Reading an interface: a helical minibinder against a WXG100 family protein

Target sequence: MSQAIVNPTELRRFANNLRQFNADLEERMKSLSSQLQNLHATWRDQEHQKFVEDFEHQIKAIGHFIEATNEHAPFLLRKAERIEDYLQQR
Starting binder sequence: SPELKIAGAQLGKILLVLIKYLKDFKDYIAKKKASKIPFTPEEKKEAKKVVKLLMEALEEFAEKNPLFGEVYKEHKDEIDKIADEIQKFIDADD

The predicted pose of the binder on its target:
Amino acid sequence: MSQAIVNPTELRRFANNLRQFNADLEERMKSLSSQLQNLHATWRDQEHQKFVEDFEHQIKAIGHFIEATNEHAPFLLRKAERIEDYLQQR
Amino acid sequence: SPELKIAGAQLGKILLVLIKYLKDFKDYIAKKKASKIPFTPEEKKEAKKVVKLLMEALEEFAEKNPLFGEVYKEHKDEIDKIADEIQKFIDADD
């Protein structure tokens, strides 16, 4: 993990990578949910129903983390912009 | 930077949730396999696809995001072991 360096270009790259990660994560979680629903249509027993309920709980938890991470990316981008503005005064 | 530490912690939490999902799926498959009802070829295919989708996502995330990749490396042996165990349960003779 990088420490100690505030570099606007690196901060901007990280914020952009984080934004892309969250979009990809959301898409992948939708694919997993769809695939689990396909399996549920075949396995309609009490054990499968319990797993589906637990899965929905975990998806809600992941959605919370995605939301929190998405809120952080705009802050990183604004910080990078402020640093760049300072360095380019005049 | 405090912002990078916060983001790294969130990525780590996301990884831990995904690992827990993989463990829970393993337990479910093992329990389903212990029933007397054999998996059909289609059920095996669908169950394998769940594992495949998750593993592909993890590898892509690790490739594209260095902070996620660092946390993923710390857990890679555990993740691979769990995925291998699920595959063995799915493929075991009924």
């Amino acid at each position: 993990m990088s420490q100690a360096i505030v570099n606007p270009t690196e901060l901007r790259r990280f914020a952009n990578n984080l934004r892309q990660f969250n979009a990809d994560l959301e898409e992948r979680m939708k694919s997993l949910s769809s695939q689990l629903q396909n399996l549920h249509a075949t396995w309609r027993d009490q054990e499968h129903q319990k797993f589906v309920e637990d899965f929905e709980h975990q998806i809600k938890a992941i959605g919370h983390f995605i939301e929190a991470t998405n809120e952080h990316a705009p802050f990183l981008l604004r910080k990078a912009e402020r640093i760049e503005d300072y360095l380019q005064q005049r | 930077s405090p912002e990078l530490k916060i983001a790294g912690a969130q990525l780590g939490k996301i990884l831990l949730v995904l690992i827990k999902y993989l463990k829970d799926f393993k337990d479910y498959i093992a329990k389903k396999k212990a029933s007397k009802i054999p998996f059909t070829p289609e059920e095996k295919k669908e169950a394998k696809k769940v594992v495949k989708l998750l593993m592909e996502a993890l590898e892509e995330f690790a490739e594209k995001n260095p902070l996620f990749g660092e946390v993923y490396k710390e857990h890679k042996d555990e993740i691979d072991k769990i995925a291998d165990e699920i595959q063995k349960f799915i493929d075991a003779d009924d």

The target is a WXG100 family type VII secretion protein, one of the small helical proteins that bacteria export. The binder is a minibinder of 94 residues. Structures and binding outcomes alike are computed by prediction models; none is a laboratory measurement.

In the starting model, binder helix 1 runs along a largely greasy target surface. Its Leu4 and Ala7 meet target Phe14, Leu11 meets Leu18 and Phe21, Val17 meets Ile62 and Phe65, and Tyr28 reaches Trp43. Binder helix 2 covers target Gln35 and Arg28, and helix 3 touches Phe14 and Phe21. Charge pairs sit around this surface: binder Glu3 with target Lys79, Lys31 with Glu47, and Glu60 with Arg28. Each variant is compared with the working design, the best so far, and its substitutions are carried forward only if it is predicted to bind better.

Q: On helix 1, Gln10 lightly touches target Phe65, Ala68 and Thr69, and Val17 packs against Ile62 and Phe65. On helix 2, Lys64 lies near Asn17 and Asp24. Might the Gln10Asp + Val17His + Lys64Gln variant be expected to bind the target more poorly?
A: Yes, poorer binding is expected, and the working design stays. The model gives no trustworthy placement for the new side chains, so the three effects cannot be separated.

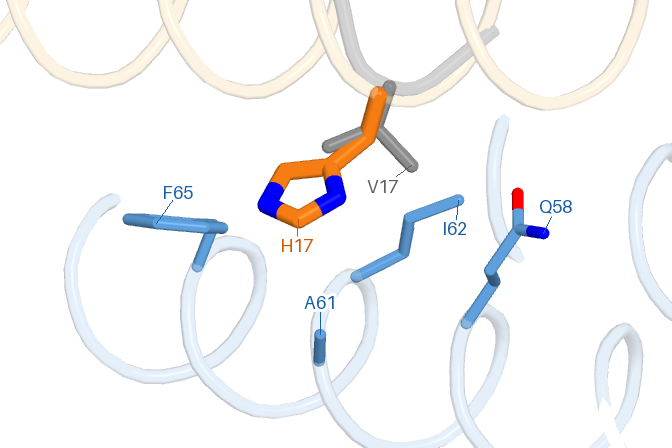
Close-up of Val17His, old side chain gray and new one orange, with target Gln58, Ala61, Ile62 and Phe65 in blue. These views use one predicted model apiece and draw its polar contacts as dashes; the text follows the consensus of the predictions, so the two can differ.

Q: Glu3 on helix 1 packs on target Phe75 and Leu76 and pairs with Lys79. Ala47 on helix 2 grazes Leu39 and Trp43, and Phe68 on helix 3 packs on Phe21. Would ordering Glu3Gln + Ala47Glu + Phe68Tyr give me a better binder than I have now?
A: No, a much worse binder is predicted, so nothing is carried forward. No reliable contacts emerge. Glutamine has no charge to offer Lys79, which may contribute, but the other two substitutions share the blame.

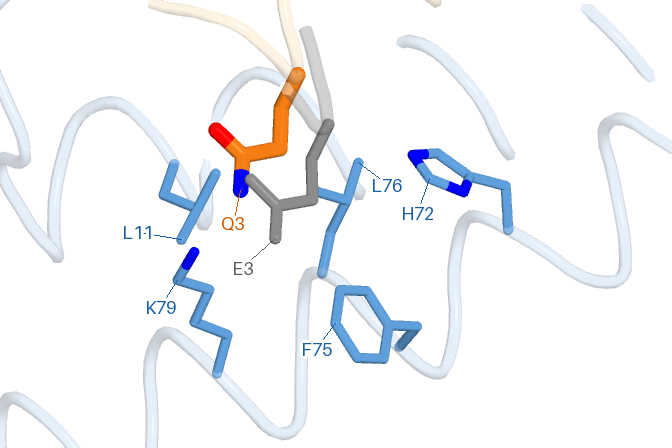
Glu3Gln laid onto the earlier design's pose, with target Leu11, His72, Phe75, Leu76 and Lys79.

Q: Ala57 on helix 2 packs on target Arg28. I would appreciate it if you could let me know whether the Ala57Asp substitution tends to improve or spoil binding to the target.
A: It is predicted to spoil it, and Ala57 stays. An acid near an arginine might sound helpful, yet the model finds no dependable interface, and the contacts do not explain why.

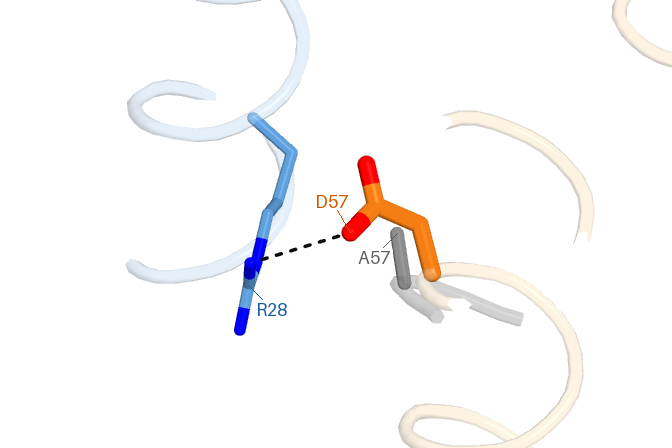
Close-up of Ala57Asp beside target Arg28.

Q: Glu3 still packs on target Phe75 and Leu76 and pairs with Lys79, its helix 1 neighbour Leu4 packs on Phe14, and Glu56 on helix 2 only brushes Arg28. Does Glu3Leu + Leu4Val + Glu56Leu render the binder less effective at binding the target?
A: Yes, less effective, by prediction, and the working design is unchanged. The new contacts are too uncertain to read. Two acids near basic target residues disappear at once, a plausible cost, though no single substitution can be blamed.

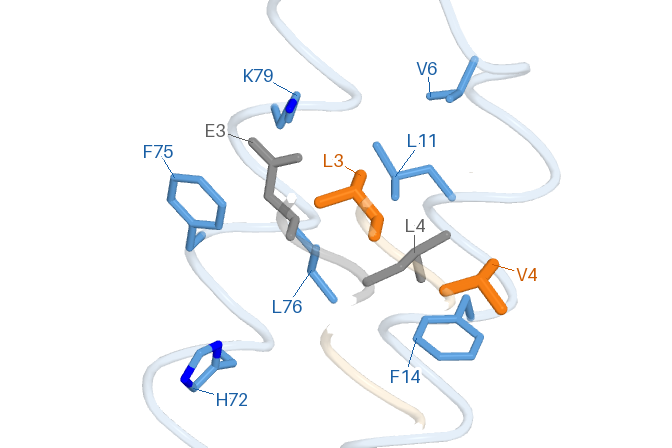
Close-up of Glu3Leu and Leu4Val, with target Val6, Leu11, Phe14, His72, Phe75, Leu76 and Lys79.

Q: Lys64, near the end of helix 2, makes light contact with target Asn17 and Asp24. Does Lys64Gln, made alone, hurt the binder's binding?
A: Yes, it is predicted to hurt binding badly, so Lys64 stays. No firm pose is available, but glutamine lacks the positive charge that lysine holds near Asp24, which may be the reason.

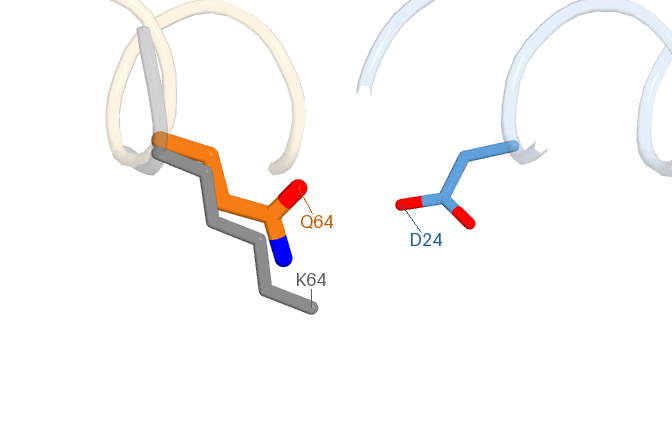
Close-up of Lys64Gln with target Asp24.

Q: Lys13 on helix 1 packs on target Phe65. Is Lys13Glu likely to make the binder stickier toward the target?
A: No, the prediction is less sticky, and Lys13 is kept. The modelled interface becomes unreliable. The substitution reverses a charge, but the one known contact, with a phenylalanine, does not show why that matters.

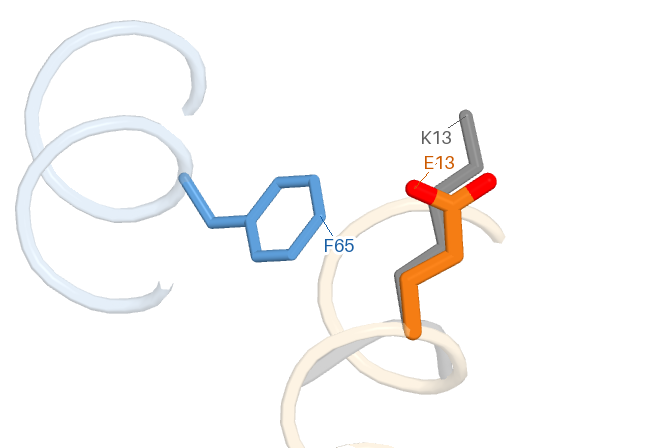
Close-up of Lys13Glu with target Phe65.

Q: Ala7 on helix 1 packs on target Phe14, Leu18 on the same helix packs on Met29, Leu53 on helix 2 packs on Gln35, and Glu70 on helix 3 comes near Met1. Might the Ala7Arg + Leu18Val + Leu53Met + Glu70Leu variant be expected to bind the target more poorly?
A: Yes, much poorer binding is expected, and all four are dropped. The model cannot place the new side chains with confidence. Arginine would bring bulk and charge to the greasy spot around Phe14, one likely problem among four changes.

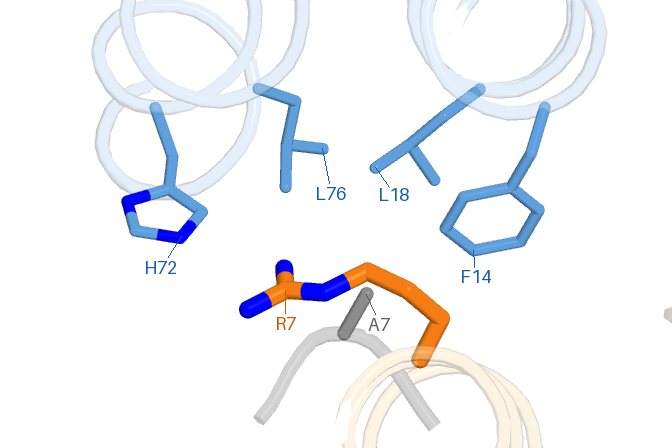
Close-up of Ala7Arg, with target Phe14, Leu18, His72 and Leu76.

Q: Ser35, at the end of helix 1, has no steady contact with the target. Would ordering Ser35Lys give me a better binder than I have now?
A: No, a worse binder is predicted, and Ser35 remains. With no contact before and no reliable one after, the interface offers no explanation.

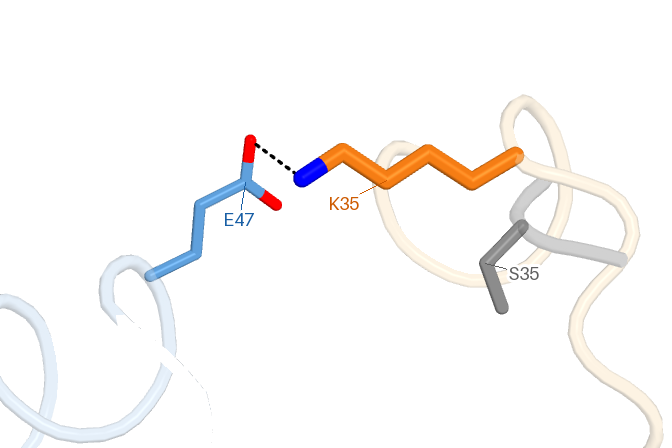
Close-up of Ser35Lys, with target Glu47.

Q: Three helix 1 residues and one on helix 2 change together. Ile6 packs on target His72, Ala7 on Phe14, Ile14 on Leu25 and Phe65, and Phe61 on Phe21, Asp24, Leu25 and Arg28. I would appreciate it if you could let me know whether Ile6Ala + Ala7Val + Ile14Val + Phe61Pro tends to improve or spoil binding to the target.
A: It is predicted to improve it greatly, and this variant becomes the working design. Ala6 still meets His72. Val7 now touches Phe14, Leu18, Thr69 and His72, while Val14 meets Ile62 and Phe65. Pro61 keeps only Phe21. Valine's larger greasy surface at position 7 probably suits these neighbours, but the four changes are not separated.

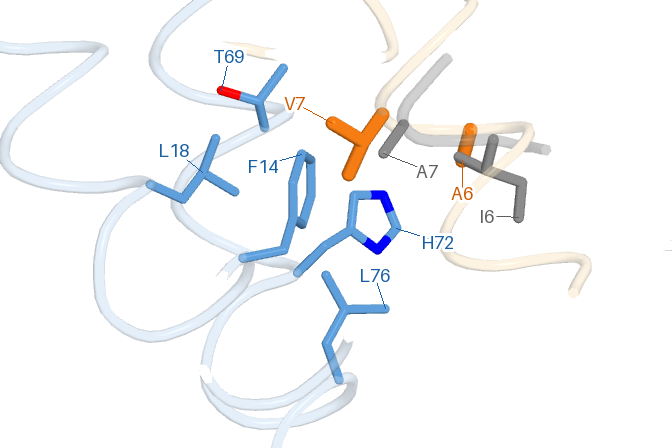
Close-up of Ala7Val and Ile6Ala, with target Phe14, Leu18, Thr69, His72 and Leu76.

Q: Tyr21, midway along helix 1, packs on target Leu36, Phe51 and Phe55. Does Tyr21Asn render the binder less effective at binding the target?
A: No, more effective, by prediction, and Asn21 joins the working design. Asparagine touches Phe55 and Gln58, and nearby Tyr28 now reaches Phe51. A smaller, polar side chain probably fits better beside polar Gln58.

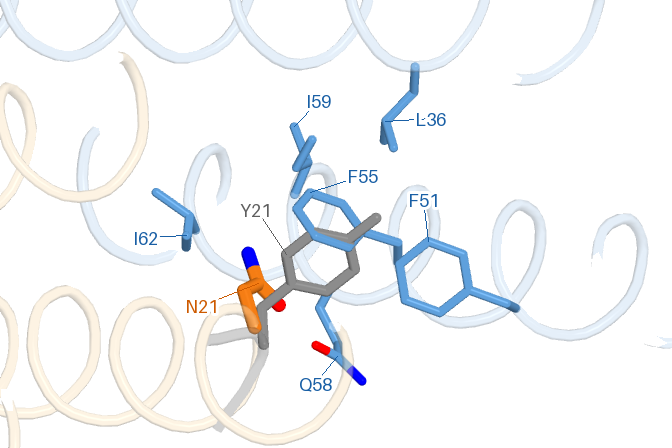
Close-up of Tyr21Asn, with target Leu36, Phe51, Phe55, Gln58, Ile59 and Ile62.

Q: All on helix 1, Gln10 packs on target Ala68 and Thr69, Val14 on Ile62 and Phe65, and Tyr28 on Trp43, Glu47, His48 and Phe51, with a hydrogen bond to His48. Does Gln10Glu + Val14Ile + Tyr28Lys hurt the binder's binding?
A: No, binding is predicted to be essentially unchanged, so the working design stands. Glu10 keeps its contacts and Ile14 adds Leu25 and Ile66. Lys28 gives up the hydrogen bond but forms a salt bridge with Asp45, a trade that may balance out.

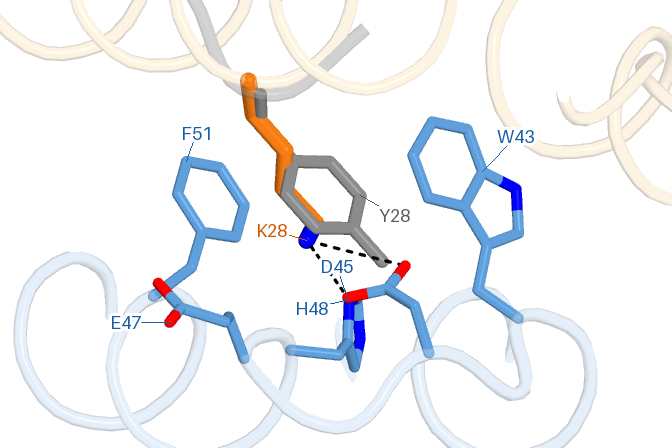
Close-up of Tyr28Lys, with target Trp43, Asp45, Glu47, His48 and Phe51.

Q: Also on helix 1, Val17 packs on target Gln58 and Ile62, Phe25 on Phe51, and Tyr28 on Trp43, Glu47, His48 and Phe51, with its hydrogen bond to His48. Is Val17His + Phe25Leu + Tyr28Ala likely to make the binder stickier toward the target?
A: Yes, it is predicted to be stickier, and all three are carried forward. His17 hydrogen-bonds to Gln58 and also packs on Ile62 and Phe65, while Leu25 and Ala28 both rest on Phe51. The new polar contact at Gln58 may help, though the trio shares the credit. Val17His also appears in an earlier losing trio, so its effect may depend on its company.

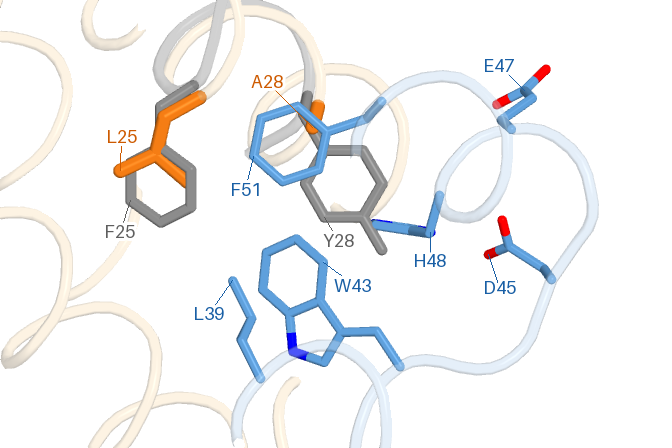
Close-up of Tyr28Ala and Phe25Leu, with target Leu39, Trp43, Asp45, Glu47, His48 and Phe51.

Q: On helix 2, Glu43 packs on target Thr42 and Trp43, Glu46 hydrogen-bonds to Gln35 and packs on Leu39, and Val50 packs on Gln35, Leu39 and Phe55. On helix 3, Leu67 packs on Ser2, Ile5 and Phe14. Might the Glu43Asp + Glu46Tyr + Val50Pro + Leu67Ile variant be expected to bind the target more poorly?
A: Yes, far poorer binding is expected, and none is kept. The model no longer settles on an interface. Proline in the middle of a helix tends to disrupt it, a likely contributor, but four changes are mixed here.

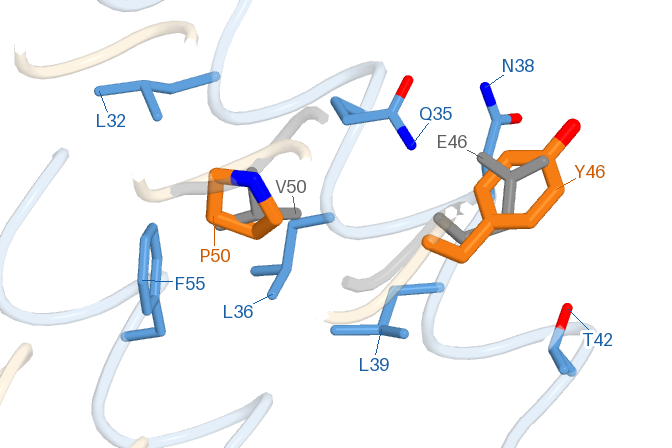
Val50Pro and Glu46Tyr laid onto the earlier design's pose, with target Leu32, Gln35, Leu36, Asn38, Leu39, Thr42 and Phe55.

Q: Leu18 on helix 1 packs on target Met29 and Ile62. Would ordering Leu18Tyr give me a better binder than I have now?
A: No, a much worse binder is predicted, so Leu18 stays. Tyr18 meets Leu25 and Met29 but loses Ile62, and elsewhere Ala6 loses His72 and Val7 loses Thr69. The bulkier, more polar ring probably fits this greasy spot poorly.

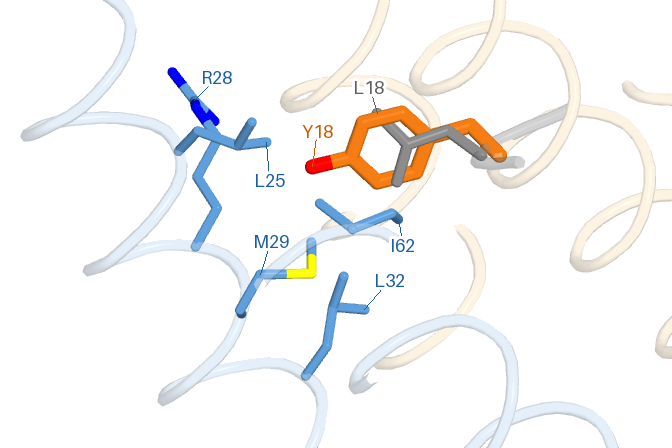
Close-up of Leu18Tyr, with target Leu25, Arg28, Met29, Leu32 and Ile62.

Q: Asn21 on helix 1 packs on target Phe55 and Gln58. I would appreciate it if you could let me know whether the Asn21Ser substitution tends to improve or spoil binding to the target.
A: It is predicted to spoil it, and Asn21 is retained. Ser21 keeps Phe55 but loses Gln58, which His17 no longer packs on either. Serine is probably too short here.

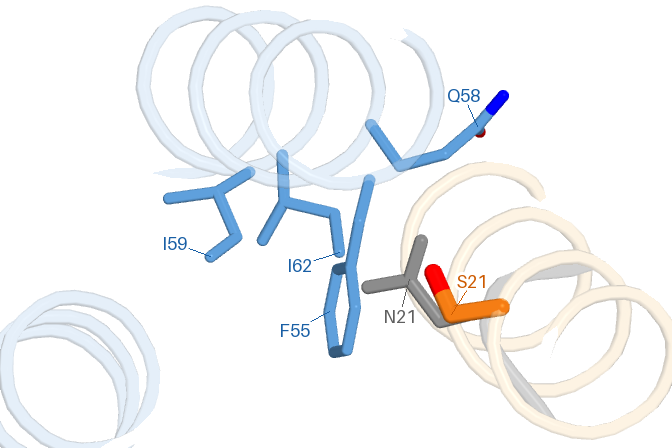
Close-up of Asn21Ser, with target Phe55, Gln58, Ile59 and Ile62.

Q: Lys13 on helix 1 packs on target Phe65, Glu42 on helix 2 grazes Thr42, and Glu70 on helix 3 packs on Ser2 and hydrogen-bonds to its backbone. Does Lys13Asn + Glu42Arg + Glu70Ile render the binder less effective at binding the target?
A: No; it is predicted to be about equally effective, and the working design is unchanged. Asn13 still meets Phe65 and Arg42 packs on Thr42. Ile70 swaps the hydrogen bond for packing on Met1, an exchange of polar for greasy contact that may roughly even out.

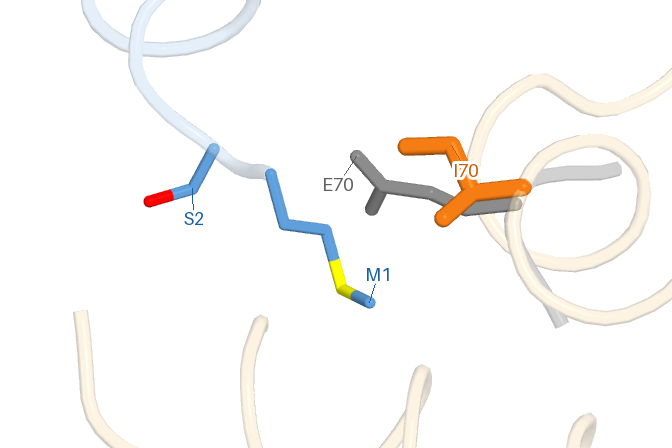
Close-up of Glu70Ile, with target Met1 and Ser2.

Q: Asn21 on helix 1 still packs on target Phe55 and Gln58. Does Asn21Tyr, which restores the starting residue, hurt the binder's binding?
A: Yes, it is predicted to hurt binding, and Asn21 stays. Tyr21 touches the same two residues, but His17 loses its hydrogen bond to Gln58 and Val50 loses Phe55. The larger ring may crowd its neighbours.

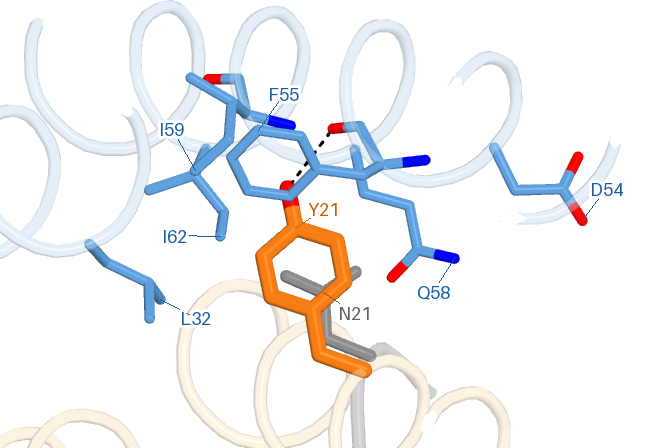
Close-up of Asn21Tyr, with target Leu32, Asp54, Phe55, Gln58, Ile59 and Ile62.

The best design overall carries Ile6Ala + Ala7Val + Ile14Val + Val17His + Tyr21Asn + Phe25Leu + Tyr28Ala + Phe61Pro, and is predicted to bind far better than the start.

Final binder sequence: SPELKAVGAQLGKVLLHLIKNLKDLKDAIAKKKASKIPFTPEEKKEAKKVVKLLMEALEEPAEKNPLFGEVYKEHKDEIDKIADEIQKFIDADD

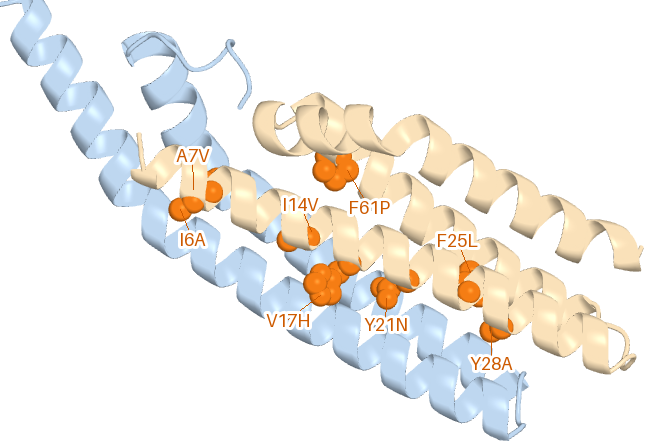
The whole final complex, target pale blue and binder pale orange, with the side chains that differ from the start as orange spheres.

What does this target want from a binder? The predictions favor a helix 1 with a greasy face for target Phe14, Leu18, Ile62 and Phe65. Valine at 7 belongs to a much improved group, and position 14 seems to accept valine or isoleucine. Leucine at 18 is better supported, since tyrosine alone is strongly unfavorable there.

The clearest lesson is at position 21, beside target Phe55 and Gln58: asparagine is favored over both tyrosine and serine in single substitutions. Histidine at 17 can add a hydrogen bond to Gln58, while leucine at 25 and alanine at 28 suffice against Phe51; these three are supported only as a group.

On helix 2, the predictions favor keeping Lys64 near target Asp24 and Ala57 near Arg28, and avoiding glutamine and aspartate there, respectively. Val50 and Glu46 cover Gln35 and Leu39, and a group that replaces both fares badly. At the edge, Glu3 is best left alone, as both groups that neutralize it lose. Lys13 should not become glutamate, though asparagine is tolerated within a group. Ser35 is also better kept than changed to lysine, for reasons the contacts do not reveal.